# Side-chain edits in an antibody Fv modelled against a LysR family regulator

An arginine, set in a loop between a glycine and a glutamate, was the most distinctive residue of the site on this LysR family transcriptional regulator from Actinomycetes. Short strands flanked the loop, and a polar helical surface completed the site.

Target sequence: MDLNLLKGLDALLEHRSVQDAAAQLGLTQPAVSRILARLRTATGDAILVRAGREMVPTGRALELRDEVRDLVARAESVLAPRRRPRSCDVVARVHRPLPRRVPVGGRADPRTDGG

Starting Fv: VH: QVQLQQSGSEMARPGASVKLPCKASGDTDDYYGYHWVKQRHGHGPEWIGNIFFYKGMTNYAEKFKNKVTLTVDRSSRTVYMHLSRLTSEDSAVYYCTRDPEDDDTFYWGQGTSLTVSS VL: DILMTQTPLSLPVSLGDQASISCRSSQNLLRISGNNNLEWYLQRPGQSPKLLIYKASNRASGVPDRFSGSGSGTDFTLKISRVEAEDLGIYYCFQGRNGQFTFGGGTKLEIK

The predicted pose of the binder on its target:
């Protein structure tokens, strides 16, 4: 499962709507519908089912909610632009690498901090 | 084309239970919800809850959680609403509806008139 | 628990009049997509509710253009430019956020 599927899943679970998830992700509705179809294939679960003009999550989707949110936040942390280290923070080790939503704290090698 | 067939009238005594059917024809998609709506004479409609043929998933309005149980029979494509511990306040028309497709309306059954009386 | 408050409760009119009905939601119904999750229904005596407007301003198929919906967020309005006899009945606003559905209390459109 690639990172774009996880971002798609996170937005779908937050908004419970293909239309709203598409707006958040800057994608078309057909693109998000394809993401949902791929998620259904990958998980063997419906993830969301229709309720009125919105959707409701399945039990399996609810179980995944917090973990998916955390994974996306951590992935975004790894890819964020680096912040300049403060002088008192230079104990780290070798090598080189922002929070944006959830921490993506300043950042270097993924194994150094949430930053 | 989805059609929803409900019984026309049901009678029950206070304290009893009743099971109201809604037979769905023309719909094989398990991912659309079937909803129940209560309307007492002279009052506005109230949403009770919904159920999916997909795994029998249910959602209920808080007011109805301890009064109503929704079930499905997949072989007959029938949704059932079970009402328990009936009182006169349960006398109403009960509509079965099915989720709309994109820019469309909910499908509505004709309603079941439930009368609870001694 | 989203409350839907309609005003007025009764709206007496003469045929040909303009009618205006208000609905207020206790929570914001505007979605990130720019759409409002709000609908308007008409219920005629002895019938189930019939959809007039969805997404606050879109007319349902077969609904005359004398019906229009407007508003966003928490305050919404249904207008009928020229009331006809078939428009008489009870109007309900409706919301369906997060799989929980709420109708407004209703507005009865009736002849003076």
């Amino acid at each position: 499962m690639d990172l774009n599927l996880l971002k798609g899943l996170d937005a779908l679970l937050e908004h419970r709507s293909v239309q709203d998830a598409a707006a958040q992700l800057g994608l078309t509705q057909p693109a998000v519908s394809r993401i949902l179809a791929r998620l259904r294939t990958a998980t063997g679960d419906a993830i969301l089912v229709r309720a009125g003009r919105e959707m409701v999550p399945t039990g399996r989707a609810l179980e995944l909610r917090d973990e998916v949110r955390d994974l996306v936040a951590r992935a975004e942390s790894v890819l964020a632009p680096r912040r300049r280290p403060r002088s008192c923070d230079v104990v780290a080790r070798v090598h080189r690498p922002l929070p944006r939503r959830v921490p993506v704290g300043g950042r270097a090698d993924p194994r150094t901090d949430g930053g | 084309q989805v059609q929803l067939q409900q019984s026309g009238s049901e009678m029950a005594r206070p304290g009893a239970s009743v099971k109201l059917p809604c037979k769905a024809s023309g719909d094989t998609d398990d991912y659309y919800g079937y909803h129940w709506v209560k309307q007492r004479h002279g009052h506005g409609p109230e949403w009770i809850g919904n159920i999916f043929f997909y795994k029998g998933m249910t959602n209920y309005a808080e007011k109805f959680k301890n009064k109503v149980t929704l079930t499905v029979d997949r072989s007959s494509r029938t949704v059932y609403m079970h009402l328990s511990r009936l009182t006169s306040e349960d006398s109403a028309v009960y509509y079965c509806t099915r989720d709309p497709e994109d820019d469309d309306t909910f499908y509505w059954g004709q309603g079941t008139s439930l009368t609870v009386s001694s | 628990d989203i409350l839907m408050t309609q005003t007025p409760l009764s709206l007496p009119v003469s045929l040909g009049d303009q009618a205006s009905i208000s609905c207020r939601s206790s929570q914001n119904l505007l979605r990130i997509s720019g759409n409002n999750n709000l609908e308007w229904y008409l219920q005629r005596p002895g019938q189930s509710p019939k959809l007039l407007i969805y997404k606050a301003s879109n007319r349902a198929s077969g609904v005359p253009d004398r019906f229009s919906g407007s508003g966003s967020g928490t305050d919404f309005t249904l207008k009928i430019s020229r009331v006809e006899a078939e428009d008489l009945g009870i109007y309900y606003c409706f919301q369906g956020r997060n799989g929980q559905f709420t109708f407004g209390g209703g507005t009865k459109l009736e002849i003076k």

All structures and binding effects described here came from calculation rather than experiment. Each mutant was compared with its parent, the best design up to that point. Numbering was sequential along each chain; antibody residues are marked VH or VL.

## VH aspartate 103 to proline

Changing VH aspartate 103 to proline was predicted to leave the complex about as stable as before. Both side chains only grazed target Arg53 from CDR-H3, suggesting that this position contributed little. The parent was kept.

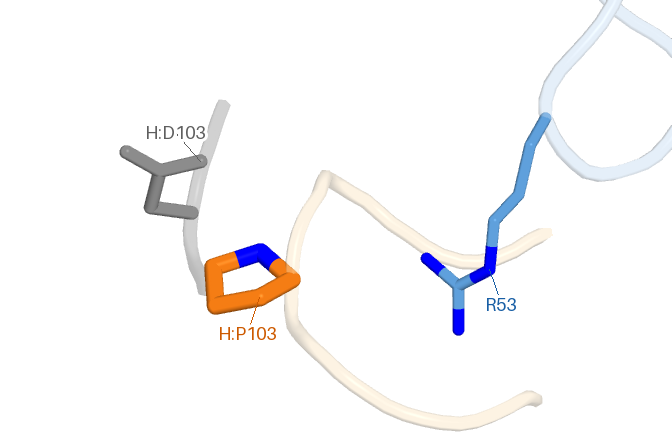
VH aspartate 103 to proline beside target Arg53, with the old side chain gray, the new one orange and target residues blue. The close-ups each come from a single predicted structure, whose polar contacts are dashed; the text follows the consensus of the predictions, so the two can differ.

## VH aspartate 102 to glutamate and VL glycine 96 to tryptophan

The calculation disfavored VH aspartate 102 to glutamate combined with VL glycine 96 to tryptophan. In CDR-H3, the aspartate had formed a salt bridge with target Arg50, whereas the longer glutamate found no stable partner. The tryptophan in CDR-L3 lay against target Arg53 and Glu54, but neighboring VL Arg97 lost its salt bridge to Glu54. Either edit could have been responsible, and both were dropped.

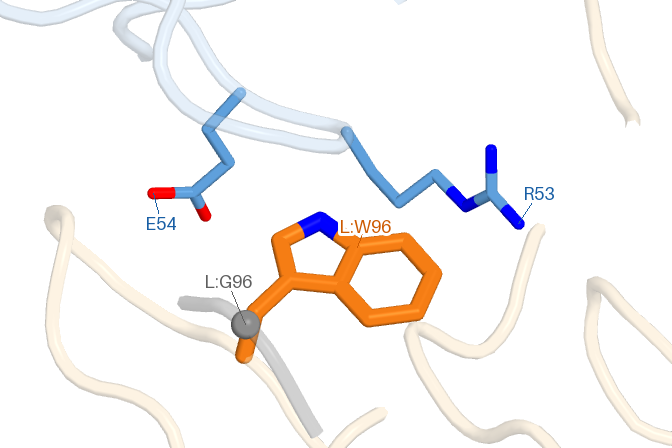
VL glycine 96 to tryptophan, with target Arg53 and Glu54.

## VL isoleucine 32 to tyrosine and VL arginine 97 to histidine

Together, VL isoleucine 32 to tyrosine and VL arginine 97 to histidine were predicted to stabilize the complex. The CDR-L1 tyrosine retained the isoleucine's contacts with target His15, Asp20 and Gln24 and also reached Ala23. In CDR-L3, histidine replaced the salt bridge to target Glu54 with a hydrogen bond. Broader coverage of the helical surface may have helped, although the two contributions could not be separated. This mutant became the parent.

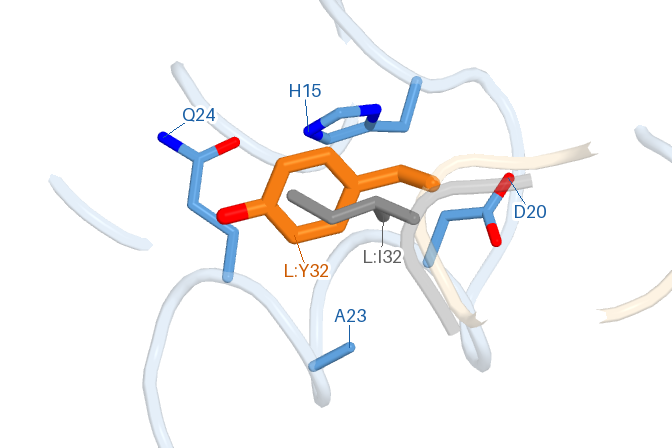
VL isoleucine 32 to tyrosine, with target His15, Asp20, Ala23 and Gln24.

## VL asparagine 35 to histidine

The edit of VL asparagine 35 to histidine was favored by the calculation. The CDR-L1 asparagine had hydrogen-bonded to target Gln19, while the histidine rested against that residue, probably offering more contact surface while remaining polar. It was carried forward.

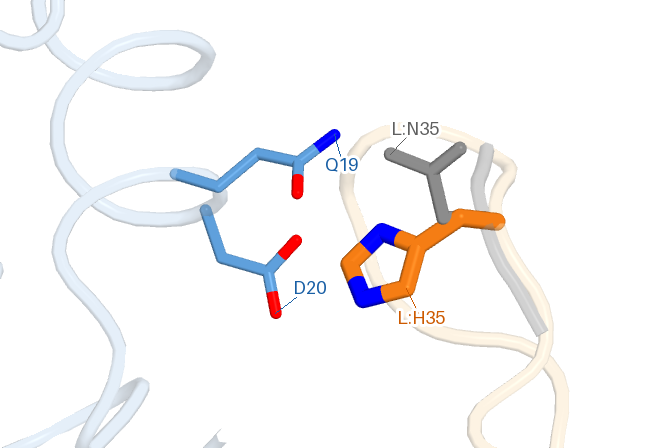
VL asparagine 35 to histidine, with target Gln19 and Asp20.

## VH asparagine 50 to methionine

VH asparagine 50 to methionine was expected to help binding. The CDR-H2 asparagine had scarcely reached target Ala51, but methionine packed against it. A flexible, nonpolar chain plausibly suited the alanine's methyl group better than an amide did. VL His97 also settled against target Glu54, and the methionine joined the parent.

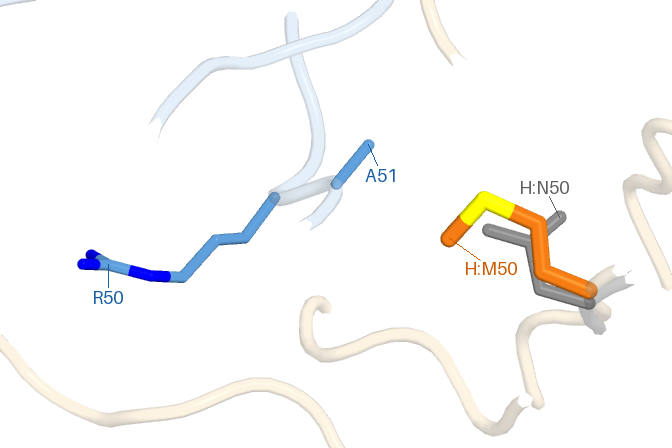
VH asparagine 50 to methionine, with target Arg50 and Ala51.

## VL tyrosine 32 to serine

Shortening VL tyrosine 32 to serine was predicted to destabilize the complex. Where the ring had covered target His15, Asp20, Ala23 and Gln24, serine merely brushed Asp20, and several CDR-H2 contacts also disappeared. The helical surface apparently needed a larger side chain, so tyrosine stayed.

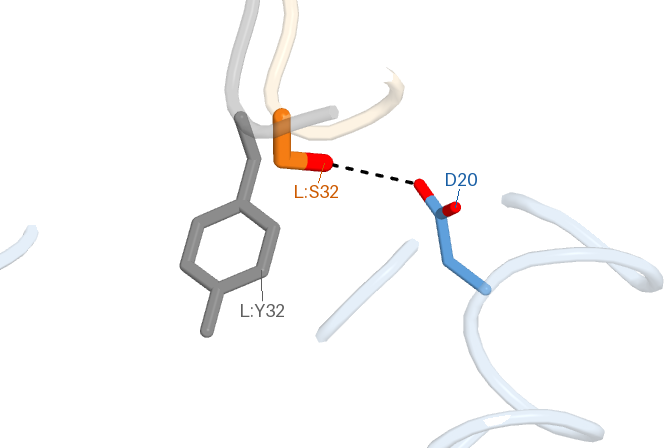
VL tyrosine 32 to serine near target Asp20, with the old binder superimposed on the new pose.

## VH proline 100 to glutamate and VH aspartate 104 to valine

Pairing VH proline 100 to glutamate with VH aspartate 104 to valine was strongly disfavored by the calculation. The proline had lain against target Gly52 and Arg53, but glutamate made no lasting contact, despite a charge complementary to the arginine. Valine lacked the hydrogen bond from the VH Asp104 backbone to Arg53, and VL His97 disengaged from target Glu54. The pair may have reshaped CDR-H3, and neither edit was kept.

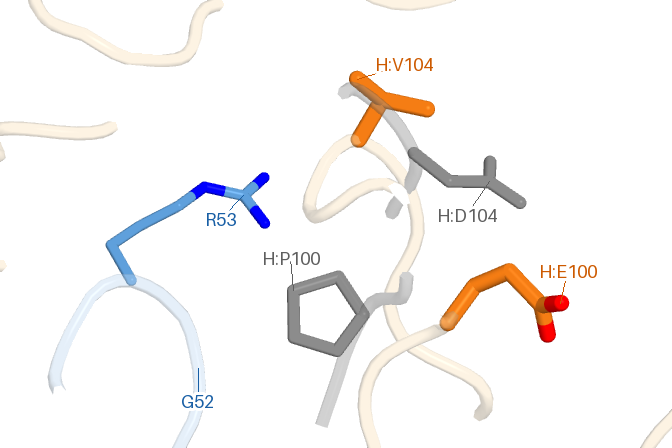
VH proline 100 to glutamate and VH aspartate 104 to valine, with target Gly52 and Arg53.

## VH proline 100 to glutamate and VL histidine 97 to arginine

VH proline 100 to glutamate, now with VL histidine 97 to arginine, was expected to hurt binding. The glutamate again failed to engage the target, and the arginine touched target Glu54 without the histidine's hydrogen bond. The pose shifted, and VH Asp99 lost its hydrogen bond to the target Gly52 backbone. Removal of the rigid proline was a plausible cause in both mutants, but it was never tested alone. The parent stood.

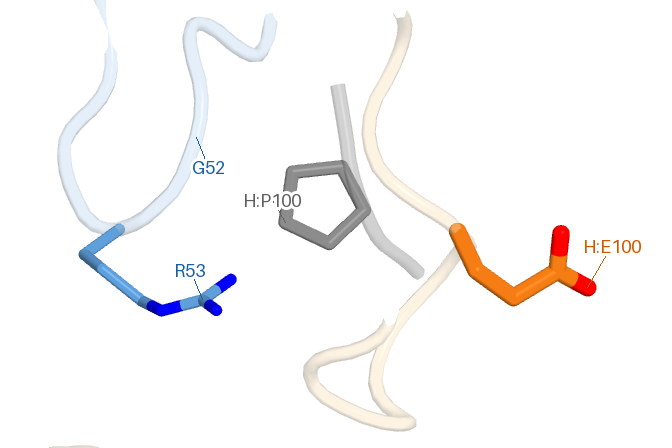
VH proline 100 to glutamate, with target Gly52 and Arg53.

## VH phenylalanine 52 to lysine

A large destabilization was predicted for VH phenylalanine 52 to lysine. The CDR-H2 ring had spanned target Val49, Arg50 and Val56. Lysine kept the first two contacts and hydrogen-bonded to the Arg50 backbone, but lost Val56, while VH Tyr54 and Lys55 lost their bonds to target Asp45. A charged group was probably a poor substitute for a ring on this valine-rich patch, and phenylalanine was retained.

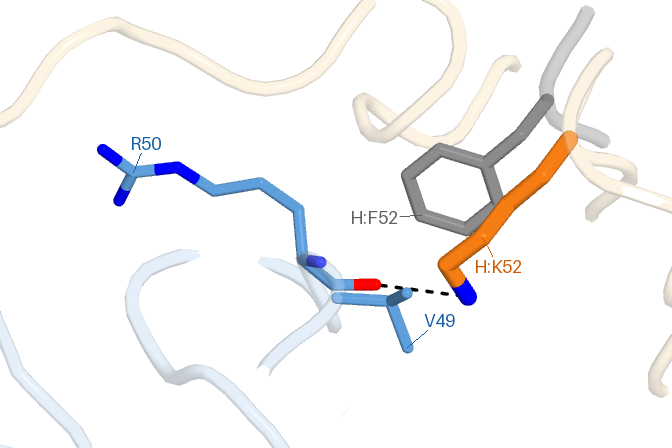
VH phenylalanine 52 to lysine near target Val49 and Arg50, with the old binder superimposed on the new pose.

## VH tyrosine 32 to tryptophan

The calculation was essentially indifferent to VH tyrosine 32 to tryptophan. Both CDR-H1 rings lay against target Arg50, consistent with the tendency of aromatic faces to associate with arginine. A new salt bridge from VH Asp29 to Arg50 brought no clear benefit, and the parent was unchanged.

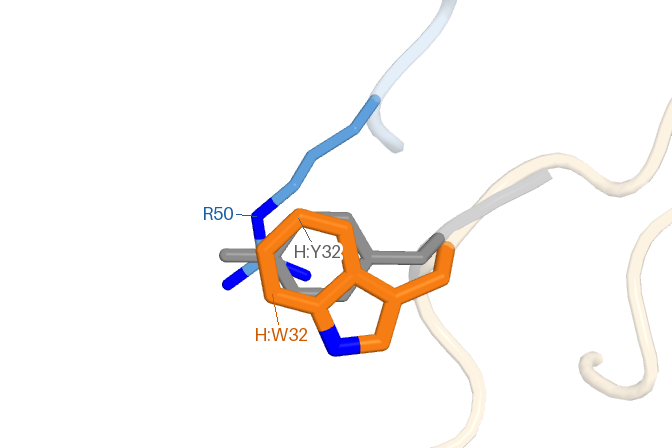
VH tyrosine 32 to tryptophan, with target Arg50.

## VH tyrosine 32 to aspartate

Converting VH tyrosine 32 to aspartate was disfavored by the calculation. Aspartate exchanged the ring's packing for a salt bridge with target Arg50, while the like-charged VH Arg98 now lay close to that arginine. Taken with the tryptophan mutant, this suggested that aromatic surface mattered more here than opposite charge. Tyrosine remained.

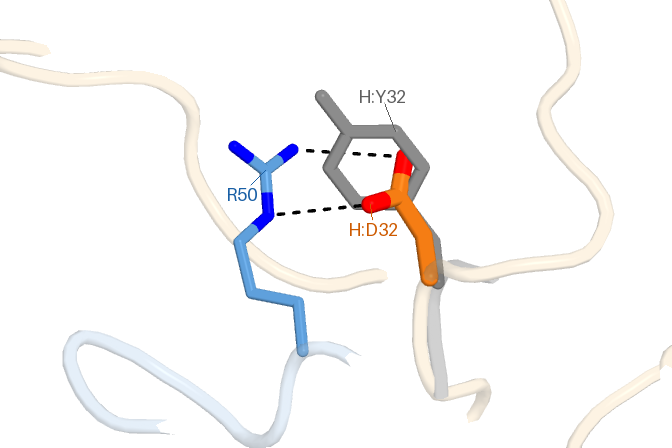
VH tyrosine 32 to aspartate, with target Arg50.

## VL glutamate 39 to tyrosine

VL glutamate 39 to tyrosine was expected to hurt binding considerably. The glutamate had packed against target Arg53 and formed a salt bridge with it, whereas tyrosine only hydrogen-bonded to its backbone. VH Pro100 also lost contact with target Gly52 and Arg53. Although VH Asp103 gained a salt bridge to Arg53, it apparently could not compensate, and the edit was discarded.

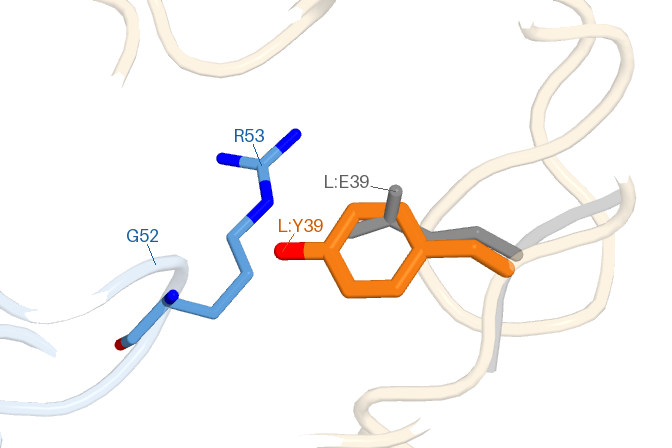
VL glutamate 39 to tyrosine, with target Gly52 and Arg53.

## VH phenylalanine 106 to tryptophan

Enlarging VH phenylalanine 106 to tryptophan had no appreciable predicted effect. Either CDR-H3 ring rested on target Gly52, whose lack of a side chain presumably let flat groups of both sizes approach the backbone. The parent was retained.

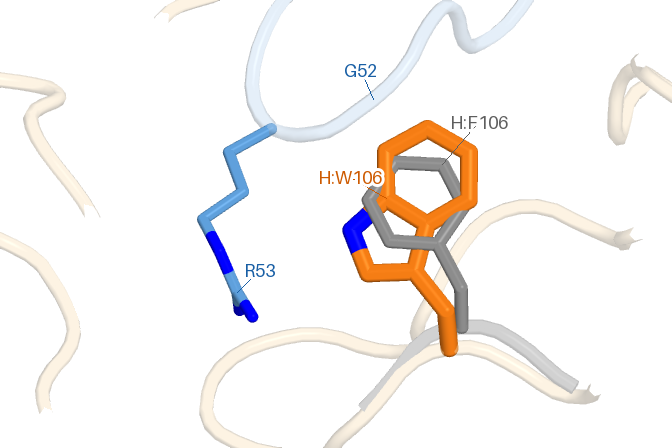
VH phenylalanine 106 to tryptophan, with target Gly52 and Arg53.

## VH glycine 33 to alanine and VL phenylalanine 101 to isoleucine

The combination of VH glycine 33 to alanine and VL phenylalanine 101 to isoleucine was predicted to destabilize the complex markedly. Unlike the glycine, the CDR-H1 alanine touched target Ala51 and formed a main-chain hydrogen bond with target Arg50. In CDR-L3, however, phenylalanine had covered target Ala51 and Gly52, and isoleucine hardly reached Gly52. Loss of the ring or crowding by the added methyl could each explain the result, and both edits were set aside.

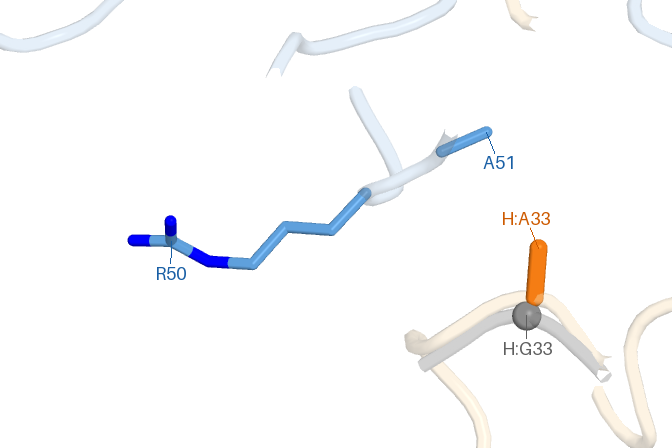
VH glycine 33 to alanine near target Arg50 and Ala51, with the old binder superimposed on the new pose.

## VL serine 33 to tyrosine

With VL serine 33 to tyrosine, binding was expected to suffer. The CDR-L1 serine had hydrogen-bonded to target Gln19 and Asp20, engaging Asp20 through its backbone as well. Tyrosine kept only the packing against Asp20, and VL Tyr32 lost target Ala23. The ring was probably too bulky for this close polar network, so serine was kept.

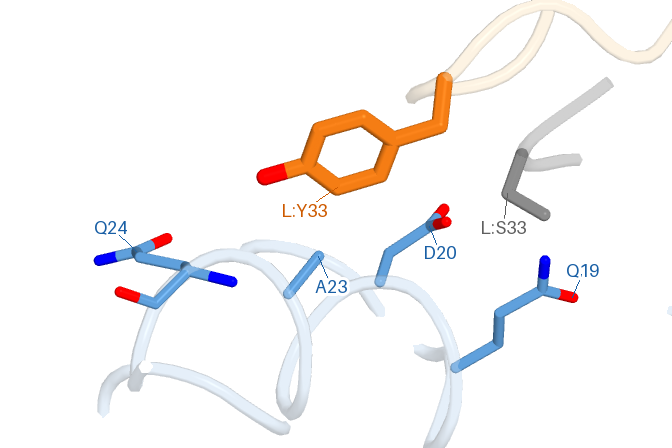
VL serine 33 to tyrosine, with target Gln19, Asp20, Ala23 and Gln24.

## The resulting design and the preferences of the site

The best design carried VH Met50 with VL Tyr32, His35 and His97. The calculation strongly favored it over the starting Fv and placed its interface with confidence.

Final Fv: VH: QVQLQQSGSEMARPGASVKLPCKASGDTDDYYGYHWVKQRHGHGPEWIGMIFFYKGMTNYAEKFKNKVTLTVDRSSRTVYMHLSRLTSEDSAVYYCTRDPEDDDTFYWGQGTSLTVSS VL: DILMTQTPLSLPVSLGDQASISCRSSQNLLRYSGHNNLEWYLQRPGQSPKLLIYKASNRASGVPDRFSGSGSGTDFTLKISRVEAEDLGIYYCFQGHNGQFTFGGGTKLEIK

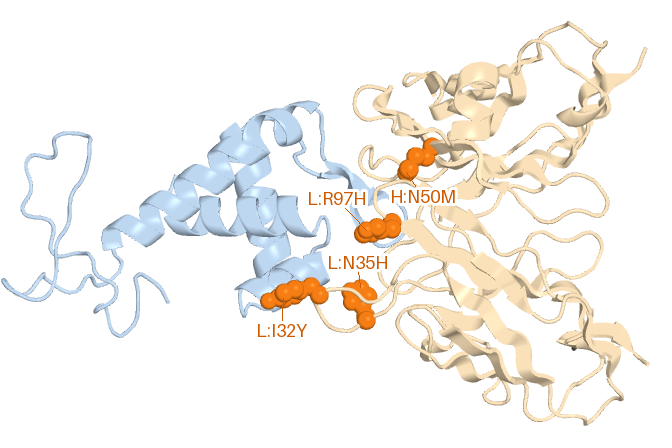
The whole final complex, with the target pale blue, the binder pale orange and side chains that differ from the start as orange spheres.

Around the target loop, the predictions favored an acid at VL 39 for Arg53 and a hydrogen-bonding partner for Glu54, supplied by VL His97. Target Gly52 was covered by an aromatic ring at VH 106 and by VH Pro100 and VL Phe101, although the case for the latter two, like that for VL His97, rested on paired edits.

Along the target strands, they favored nonpolar or aromatic surface: VH Phe52 over Val49 and Val56, VH Met50 against Ala51, and tyrosine or tryptophan at VH 32 against Arg50. On the target helix, they favored a large side chain such as tyrosine at VL 32, a small hydrogen-bonding one at VL 33, and histidine at VL 35 beside Gln19.

The changes to avoid, according to the calculation, were replacing the rings at VH 32 or VH 52 with charged groups, shrinking VL Tyr32, and substituting bulky rings for the polar contacts of VL Ser33 or Glu39.